# Side-chain swaps in an antibody against SecB

The target was the protein-export chaperone SecB from Microbacterium, possibly a single domain of it: MSSYTIDSTAELVEHVSLSQIRVYETGSRAKSYDDLEASAVNFNLGYAERTEGRELEDRFRFVVETPSTDYLFELGAIYTLDLDAEIPQDVRIDFAERVGFMALFPYLREYLTSSAARLNRPGPLLDFVRPGDMKITESSPEADDADPASSV

The starting binder was an antibody Fv: VH: EVQLVESGGGVVQPGGSLRLSCVASGFRFRLYGINWVRQAPGKGLEWVAFVWDFLNKRYYAESVRGRFTISRDDSKNTVFLQMDSLRPEDTAIYYCAKEGTWGVGGQASYFFDHWGQGTLVTVSS VL: QSALTQPASVSGSPGQSITISCTGTTSDIGRYNFISWYQQHPGKAPKAIIFDANKRPSGISNRFSGSKFGNTASLTISGLQAEDEADYYCAAYLNRGKYLFGGGTKVTVL

Here is the predicted structure of the unmutated complex.
Amino acid sequence: MSSYTIDSTAELVEHVSLSQIRVYETGSRAKSYDDLEASAVNFNLGYAERTEGRELEDRFRFVVETPSTDYLFELGAIYTLDLDAEIPQDVRIDFAERVGFMALFPYLREYLTSSAARLNRPGPLLDFVRPGDMKITESSPEADDADPASSV
Amino acid sequence: EVQLVESGGGVVQPGGSLRLSCVASGFRFRLYGINWVRQAPGKGLEWVAFVWDFLNKRYYAESVRGRFTISRDDSKNTVFLQMDSLRPEDTAIYYCAKEGTWGVGGQASYFFDHWGQGTLVTVSS
Amino acid sequence: QSALTQPASVSGSPGQSITISCTGTTSDIGRYNFISWYQQHPGKAPKAIIFDANKRPSGISNRFSGSKFGNTASLTISGLQAEDEADYYCAAYLNRGKYLFGGGTKVTVL
């Protein structure tokens, strides 16, 4: 008896419901006013996934440096499938890029804004992001020590 | 290239203190967790402590909580492990290890991608 | 401190495949792919050979592969060679910067 395989993000969307958004860790810290010009804006994003029975999770870790404030925000979007199916890794990654990230981005925007306000610092206003604008890639130990996350 | 160089090991009596250093280079020190991992003679690896300069986060194994203090010197890319109230079971090689990188839009990689060569701590009565 | 469970030793002949198990709980192994493997030759520092349960760092031979099923992670070394004789450790990330290692497995090449 063969298991069913979901072969595309479009098909996966038809079989999932967002069931929970779970926060794993947060943190924010204002920098002294003497340090406001010392840092560039850097945006580091990490991704982890989970499948467990009919649950699928896209878990993201946002590490954000700004001239005024540092932020950590790690959370996951948890989906429930309406059937038993295999989901190939390339489909899971494409889904995370187009759907999973987009589900969590408004939470990141709200967290940065509210945390900055509580710390009496300028809040970054994140611009809109279209589905697929963020790509999940493997880390490279041979990167030039440049901070590529600053471009996100 | 990423380098981690430990120092400060030595011989000490039970109840004594030592301070280990780990000098890091070749990566943005602020963005990655730095860990101490120890290995008793003829034994396996044991995670000891973690520091992440970003937001000044620090975590300890229960076996060392209250006796060991991890800290850093921002100006020198250096992590310290202050070990107080040392016991014979603390005898080990102490390794400094870098947590894996967080690429641009990359996968979170929770592992130790680079290790120092270690420094020996001997606690003998 | 509880360790992940590994066999104390595994042996094989040159050219064969061997598999090392690493067993834990749902919270340390089963739920996420936060599993890594380290090779340690005598007198040397450990070296990462697998991360994220089944991925290889740059420069690691494709003879090394990792997998996970339920609460057990596995390291497979195919085409066993003399230089593979070493100690092997699994590790799991437990959130908030904490890690847990397995007890280690000595691999002997016969």

The site lay mainly on SecB's strands, where acidic Glu25, Glu65 and Glu74 mingled with basic Arg59 and Arg61 and hydrophobic Val63 and Leu72, and extended to a loop around Thr137. Antibody residues are labelled VH or VL and numbered sequentially along each chain; unlabelled residues belong to SecB.

All structures and binding outcomes here came from computation, not experiment. Each design was built on and compared with the current lead, initially the starting antibody.

## Design 1

Swapping VL tyrosine 93 to glutamate and VL asparagine 95 to leucine, both in CDR-L3, greatly reduced predicted binding. VL Asn95 had hydrogen-bonded to SecB's Arg59, which a leucine side chain cannot do, while VL Tyr93 had made no steady contact. The variant could not be placed reliably, leaving the responsible swap unknown.

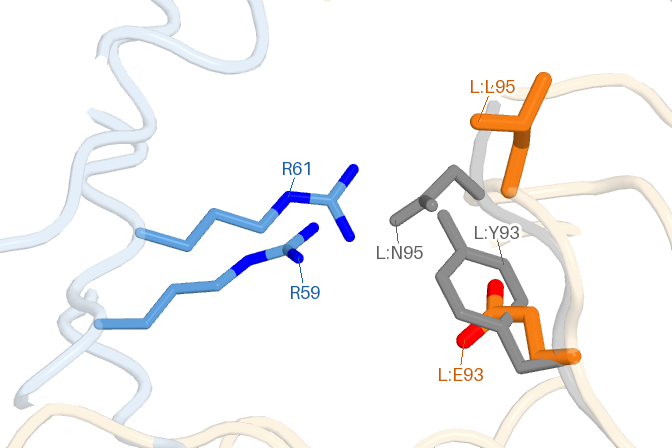
VL tyrosine 93 to glutamate and VL asparagine 95 to leucine, overlaid on the earlier pose near Arg59 and Arg61, with old side chains gray, new ones orange and SecB residues blue. Dashes in these pictures mark polar contacts in a single prediction; the description keeps to bonds found in a majority of the models.

## Design 2

With VH glycine 105 to histidine and VH tyrosine 110 to phenylalanine in CDR-H3, predicted binding was essentially unchanged. The backbone hydrogen bond at VH 105 switched from Thr137 to Leu45. VH Phe110, lacking a hydroxyl, lost the bond to Glu74 and only grazed Arg61. Neither swap was kept.

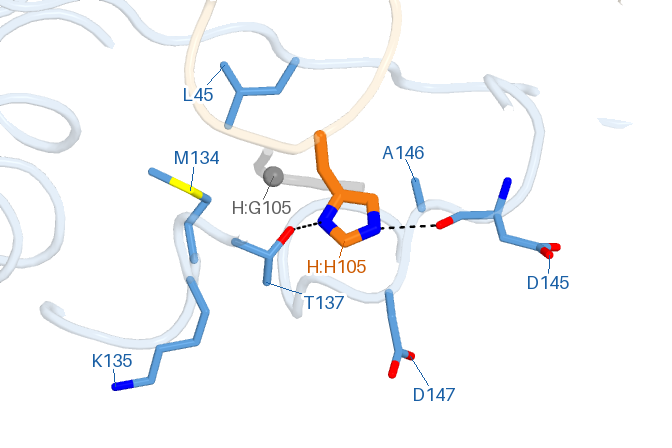
VH glycine 105 to histidine, with SecB's Leu45, Lys135 and Thr137.

## Design 3

VL phenylalanine 34 to glycine, in CDR-L1, came out behind in the prediction. The ring had rested against Ala48 and Arg59, and without it no dependable pose emerged. Glycine offers no side chain to cover that surface, so lost packing was a likely cause.

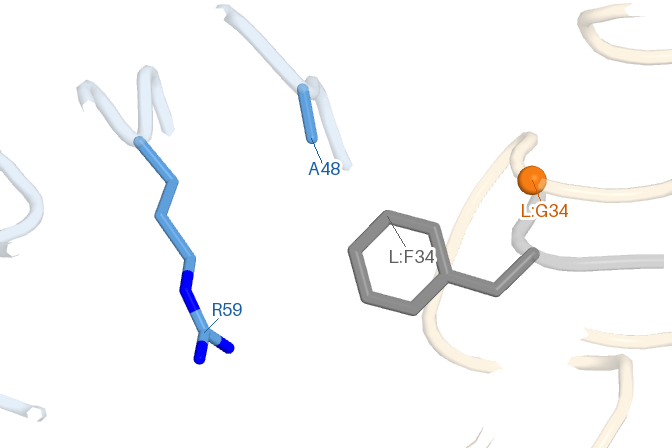
VL phenylalanine 34 to glycine, beside SecB's Ala48 and Arg59.

## Design 4

Two CDR-H3 swaps, VH glycine 103 to threonine and VH glutamine 107 to arginine, improved predicted binding and became part of the current lead. VH 103 only brushed Leu45 before and after. VH Gln107 had made a backbone hydrogen bond with Thr137, whereas the arginine formed salt bridges with Glu49 and Glu138. A positive charge plausibly suited this acidic spot, though neither swap was tested alone.

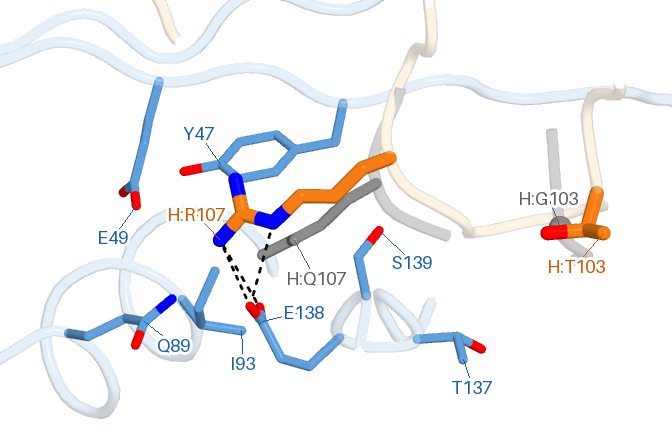
VH glutamine 107 to arginine and VH glycine 103 to threonine, with SecB's Tyr47, Glu49, Thr137 and Glu138.

## Design 5

Changing VL lysine 55 to serine in CDR-L2 probably reduced predicted binding, and the lysine stayed. Neither residue touched SecB steadily in this comparison. Elsewhere, VL Tyr32 regained a hydrogen bond to Arg59 and VH Asn56 lost its packing against Arg29, but the contacts offered no clear explanation.

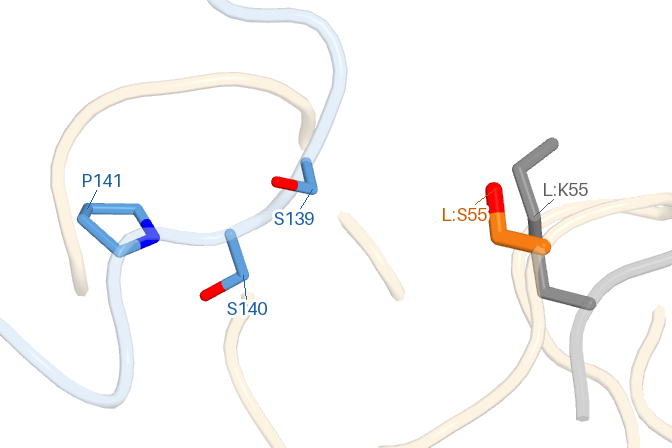
VL lysine 55 to serine, near SecB's Ser139, Ser140 and Pro141.

## Design 6

The design combining VH tryptophan 52 to tyrosine in CDR-H2 with VH alanine 108 to valine in CDR-H3 was predicted to bind more weakly. VH Trp52 had packed against Arg61, Val63 and Leu72, which the smaller ring scarcely reached. VH Val108 preserved alanine's contact with Gly46 and its backbone bond to Tyr47. The lost aromatic packing was therefore the likelier cause, although the pairing left this unproven.

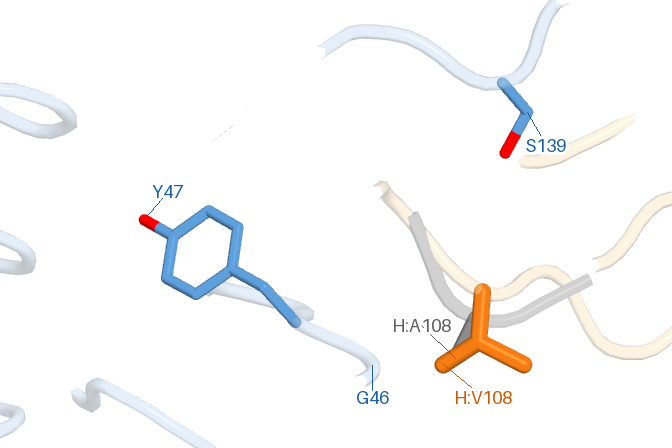
VH alanine 108 to valine, with SecB's Gly46, Tyr47 and Ser139.

## Design 7

VH arginine 28 to asparagine in CDR-H1, together with VL tyrosine 32 to methionine in CDR-L1, came out far behind in the prediction. VH Arg28 had formed a salt bridge with Glu65. VL Tyr32 had hydrogen-bonded to Tyr24 and Glu57 while lying against Arg50 and Arg59. The swaps removed a charge and a hydroxyl-bearing ring at once, and with the resulting pose uncertain, either could have mattered.

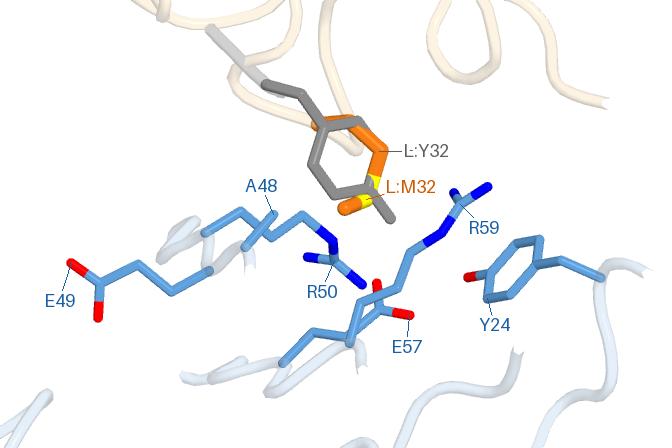
VL tyrosine 32 to methionine, among SecB's Tyr24, Arg50, Glu57 and Arg59.

## Design 8

Swapping VH tryptophan 102 to tyrosine and VH tyrosine 110 to phenylalanine in CDR-H3 reduced predicted binding. VH Trp102 had covered Leu45, Gly46 and Arg61, but tyrosine merely skimmed Gly46. VH Phe110 lost the Glu74 hydrogen bond and most of the Arg61 packing. Since that phenylalanine had been tolerated in design 2, suspicion fell on losing the broad tryptophan ring, though the other residues differed between those designs.

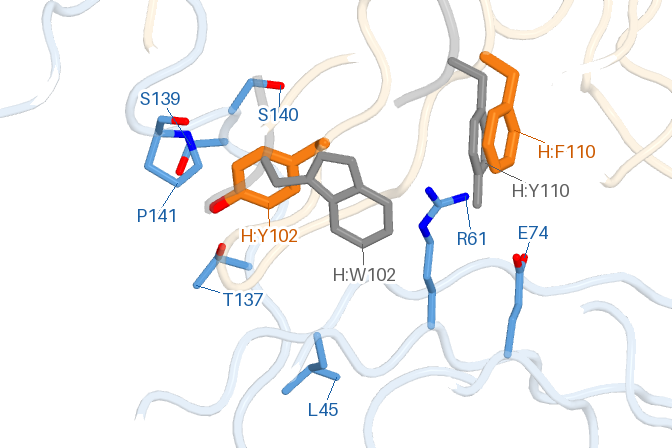
VH tryptophan 102 to tyrosine and VH tyrosine 110 to phenylalanine, with SecB's Leu45, Arg61 and Glu74.

## Design 9

After VH phenylalanine 54 to arginine in CDR-H2 and VL phenylalanine 34 to tyrosine in CDR-L1, the antibody was predicted to bind much more weakly. VH Phe54 had packed against Val63, Glu65 and Asp70, and VL Phe34 against Ala48 and Arg59. No trustworthy pose remained. Arginine might seem suited to those acidic neighbours, but it cannot reproduce a phenyl ring's packing; the added VL hydroxyl might also have fitted poorly.

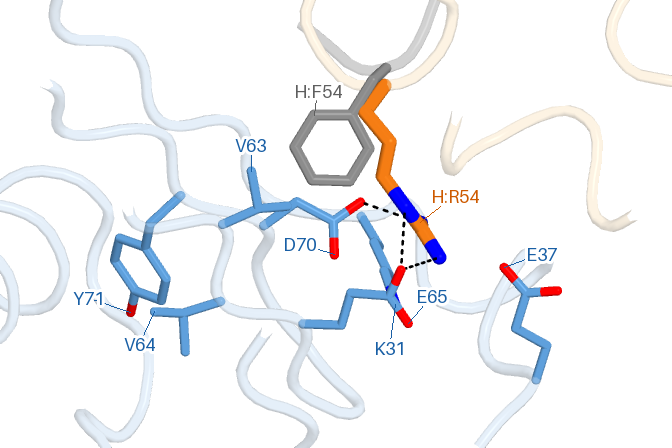
VH phenylalanine 54 to arginine, with SecB's Val63, Glu65 and Asp70.

## Design 10

VH alanine 108 to leucine, in CDR-H3, came out ahead in the prediction and gave a new current lead. Leucine kept the backbone bond to Tyr47 and extended the packing from Gly46 to Tyr47 and Arg61, apparently filling space that alanine had left open. The pose also shifted: VH Phe54 gained contact with Tyr71, and VH Arg28 traded its Glu65 salt bridge for packing against Pro148.

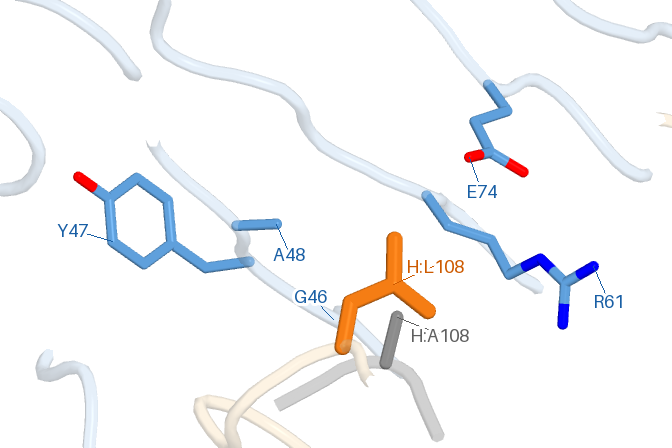
VH alanine 108 to leucine, with SecB's Gly46, Tyr47 and Arg61.

## Design 11

Pairing VH tyrosine 110 to tryptophan in CDR-H3 with VL tyrosine 93 to methionine in CDR-L3 sharply reduced predicted binding. The bulkier VH ring lost the Glu74 bond and the close packing on Arg61, and VH Trp52 also came away from Arg61. VL Tyr93 had only grazed Arg59, and methionine made no lasting contact. Tryptophan may have fitted badly, but VL Tyr93, also replaced in design 1, might have been supporting the binding loops.

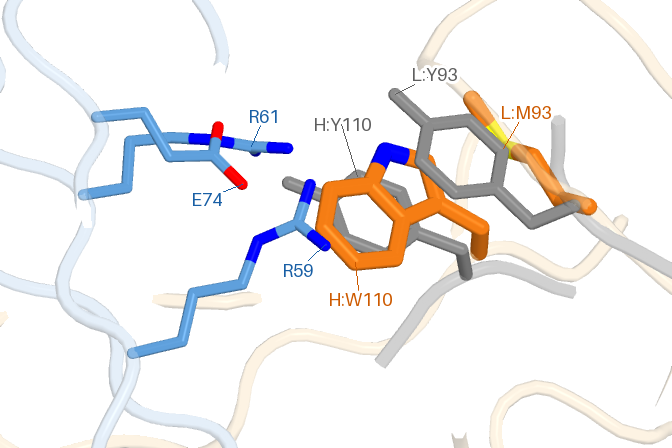
VH tyrosine 110 to tryptophan and VL tyrosine 93 to methionine, with SecB's Arg59, Arg61 and Glu74.

## Design 12

VH leucine 108 to phenylalanine, in CDR-H3, came out far behind in the prediction. The ring retained leucine's contacts and added Ala48, Arg59, Phe60 and Glu74, so a simple loss of packing was not the explanation. It may have crowded a space that leucine filled comfortably. Touching more of the target did not mean fitting it better.

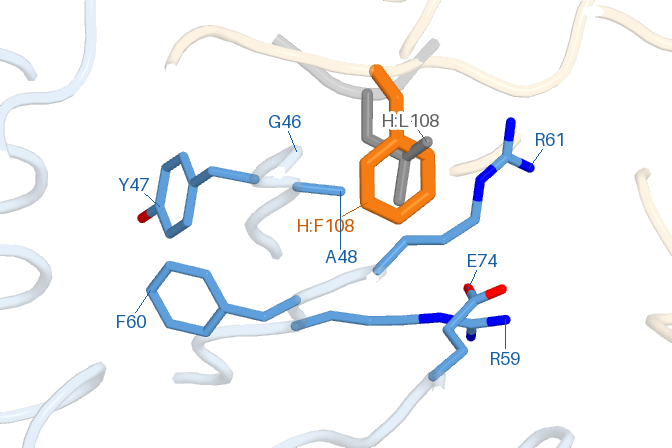
VH leucine 108 to phenylalanine, with SecB's Tyr47, Arg59, Arg61 and Glu74.

## Design 13

VH tyrosine 59 to glutamate in CDR-H2 and VL asparagine 95 to serine in CDR-L3 left predicted binding about level. Their respective hydrogen bonds to Glu25 and Arg59 disappeared, while VH Lys57 gained packing against Glu25 and Leu72. Those bonds seemed replaceable, suggesting that design 1 had suffered from more than the lost Arg59 bond. The current lead was retained.

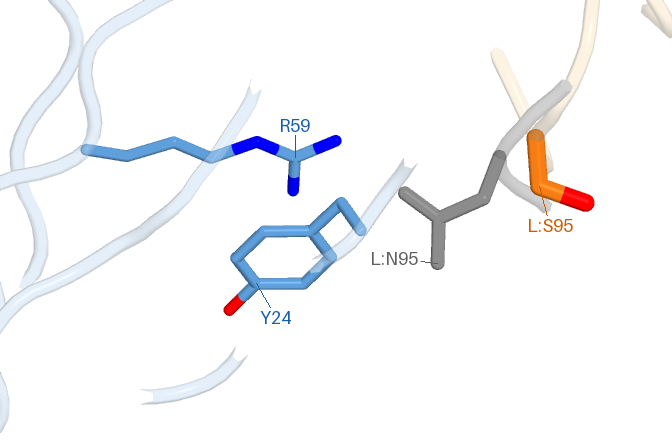
VL asparagine 95 to serine, near SecB's Tyr24 and Arg59.

## Design 14

With VH leucine 55 to tyrosine in CDR-H2 and VH lysine 98 to arginine at the base of CDR-H3, the antibody was predicted to bind more tightly, and both swaps entered the current lead. VH Leu55 had packed along Gly27 to Arg29 and against Asp70 and Leu72. Tyrosine lay along Glu25 to Gly27, kept Leu72, hydrogen-bonded to Glu25 and made a backbone bond with Ser28.

The pose shifted, bringing a VH Asp53 bond to Arg29 and drawing VH Trp52 off Arg61 and Val63. Tyrosine's mix of ring and hydroxyl plausibly suited this partly polar strand. VH 98 had no steady contact either way, but an indirect contribution could not be excluded.

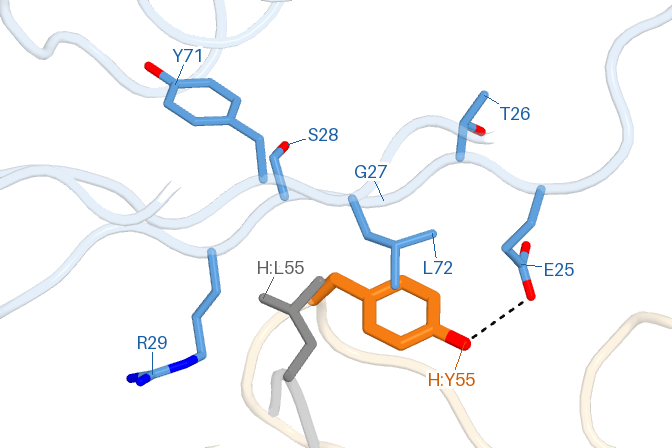
VH leucine 55 to tyrosine, with SecB's Glu25, Gly27, Ser28 and Leu72.

## Design 15

Changing VL arginine 31 to asparagine in CDR-L1 greatly reduced predicted binding. The arginine had formed a salt bridge with Glu52 despite sitting near positively charged Arg50; the short, neutral asparagine hardly reached either. VH Tyr55 also lost its bonds to Glu25 and Ser28. The salt bridge evidently outweighed any repulsion and may have steadied the wider interface.

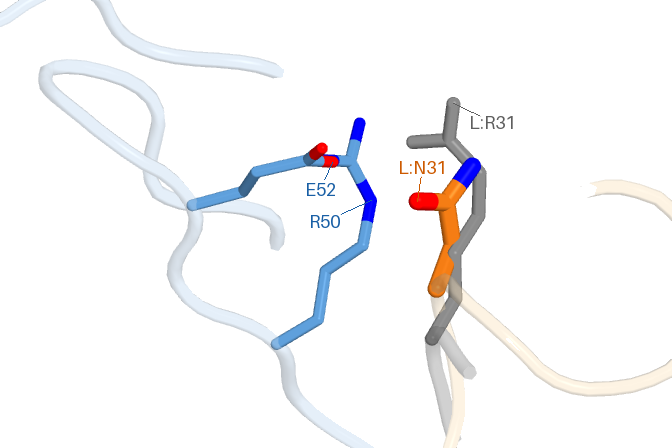
VL arginine 31 to asparagine, beside SecB's Arg50 and Glu52.

## Design 16

VL arginine 96 to glutamine, in CDR-L3, made no appreciable difference to predicted binding and was not kept. Arginine had hydrogen-bonded to the backbone of Tyr24, while glutamine only brushed Tyr24 and Glu25. That bond appeared to contribute little.

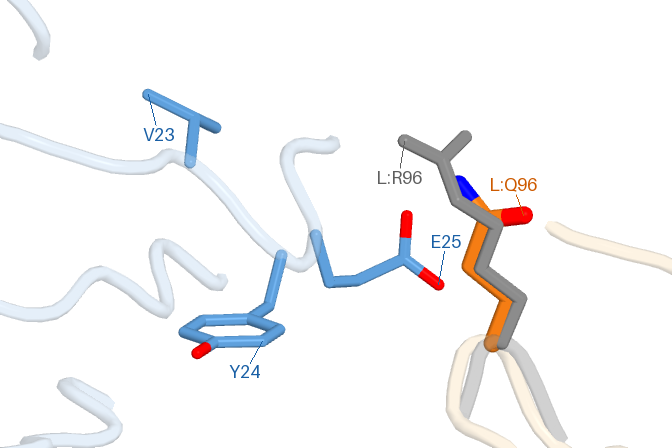
VL arginine 96 to glutamine, near SecB's Val23, Tyr24 and Glu25.

## Design 17

Predicted binding was likewise about unchanged by VL proline 57 to glycine in CDR-L2, and the current lead stood. Proline had lightly touched Glu142, and glycine made no steady contact. Neither that touch nor proline's rigidity seemed important.

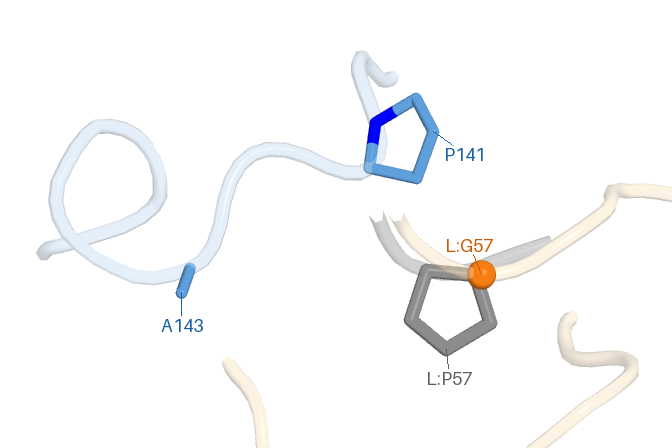
VL proline 57 to glycine, near SecB's Pro141 and Ala143.

## The final design and what SecB wants

The best was design 14, carrying VH Tyr55, Arg98, Thr103, Arg107 and Leu108: VH: EVQLVESGGGVVQPGGSLRLSCVASGFRFRLYGINWVRQAPGKGLEWVAFVWDFYNKRYYAESVRGRFTISRDDSKNTVFLQMDSLRPEDTAIYYCAREGTWTVGGRLSYFFDHWGQGTLVTVSS VL: QSALTQPASVSGSPGQSITISCTGTTSDIGRYNFISWYQQHPGKAPKAIIFDANKRPSGISNRFSGSKFGNTASLTISGLQAEDEADYYCAAYLNRGKYLFGGGTKVTVL

It came out far ahead of the starting antibody in the prediction, with a confidently modelled interface.

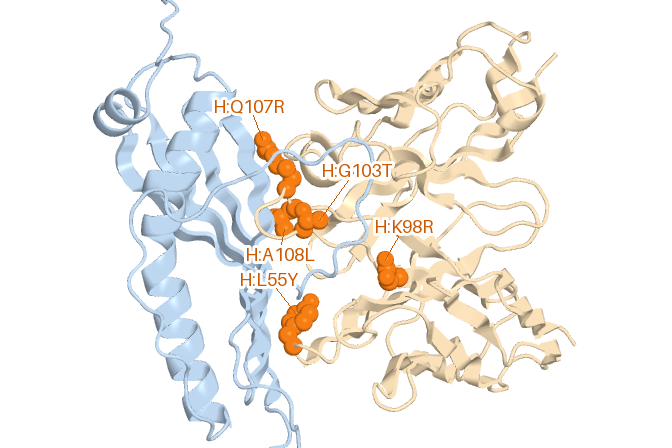
The whole final complex, with SecB pale blue, the antibody pale orange and side chains that differ from the start as orange spheres.

Single swaps gave the clearest guidance. The predictions favored a medium-sized hydrophobic residue at VH 108, where leucine beat both alanine and phenylalanine against Gly46, Tyr47 and Arg61. They also favored a long, positive side chain at VL 31 for Glu52, and a phenyl ring at VL 34 over Ala48 and Arg59.

Less certainly, because the swaps were paired, they favored arginine at VH 107 for Glu138 and tyrosine at VH 55 for the strand around Glu25. The same caution applied to keeping VH Arg28 near Glu65 and the aromatic residues VH Trp52, Phe54 and Trp102 and VL Tyr32 and Tyr93. Hydrogen bonds from VH 59, VL 95 and VL 96 looked more dispensable.

Overall, the predictions favored well-fitted rings and hydrophobic side chains across SecB's strands, with arginines reaching its glutamates. They argued against shrinking those rings, neutralizing VL 31, or adding bulk beside Arg61 beyond leucine at VH 108 and, possibly, tyrosine at VH 110.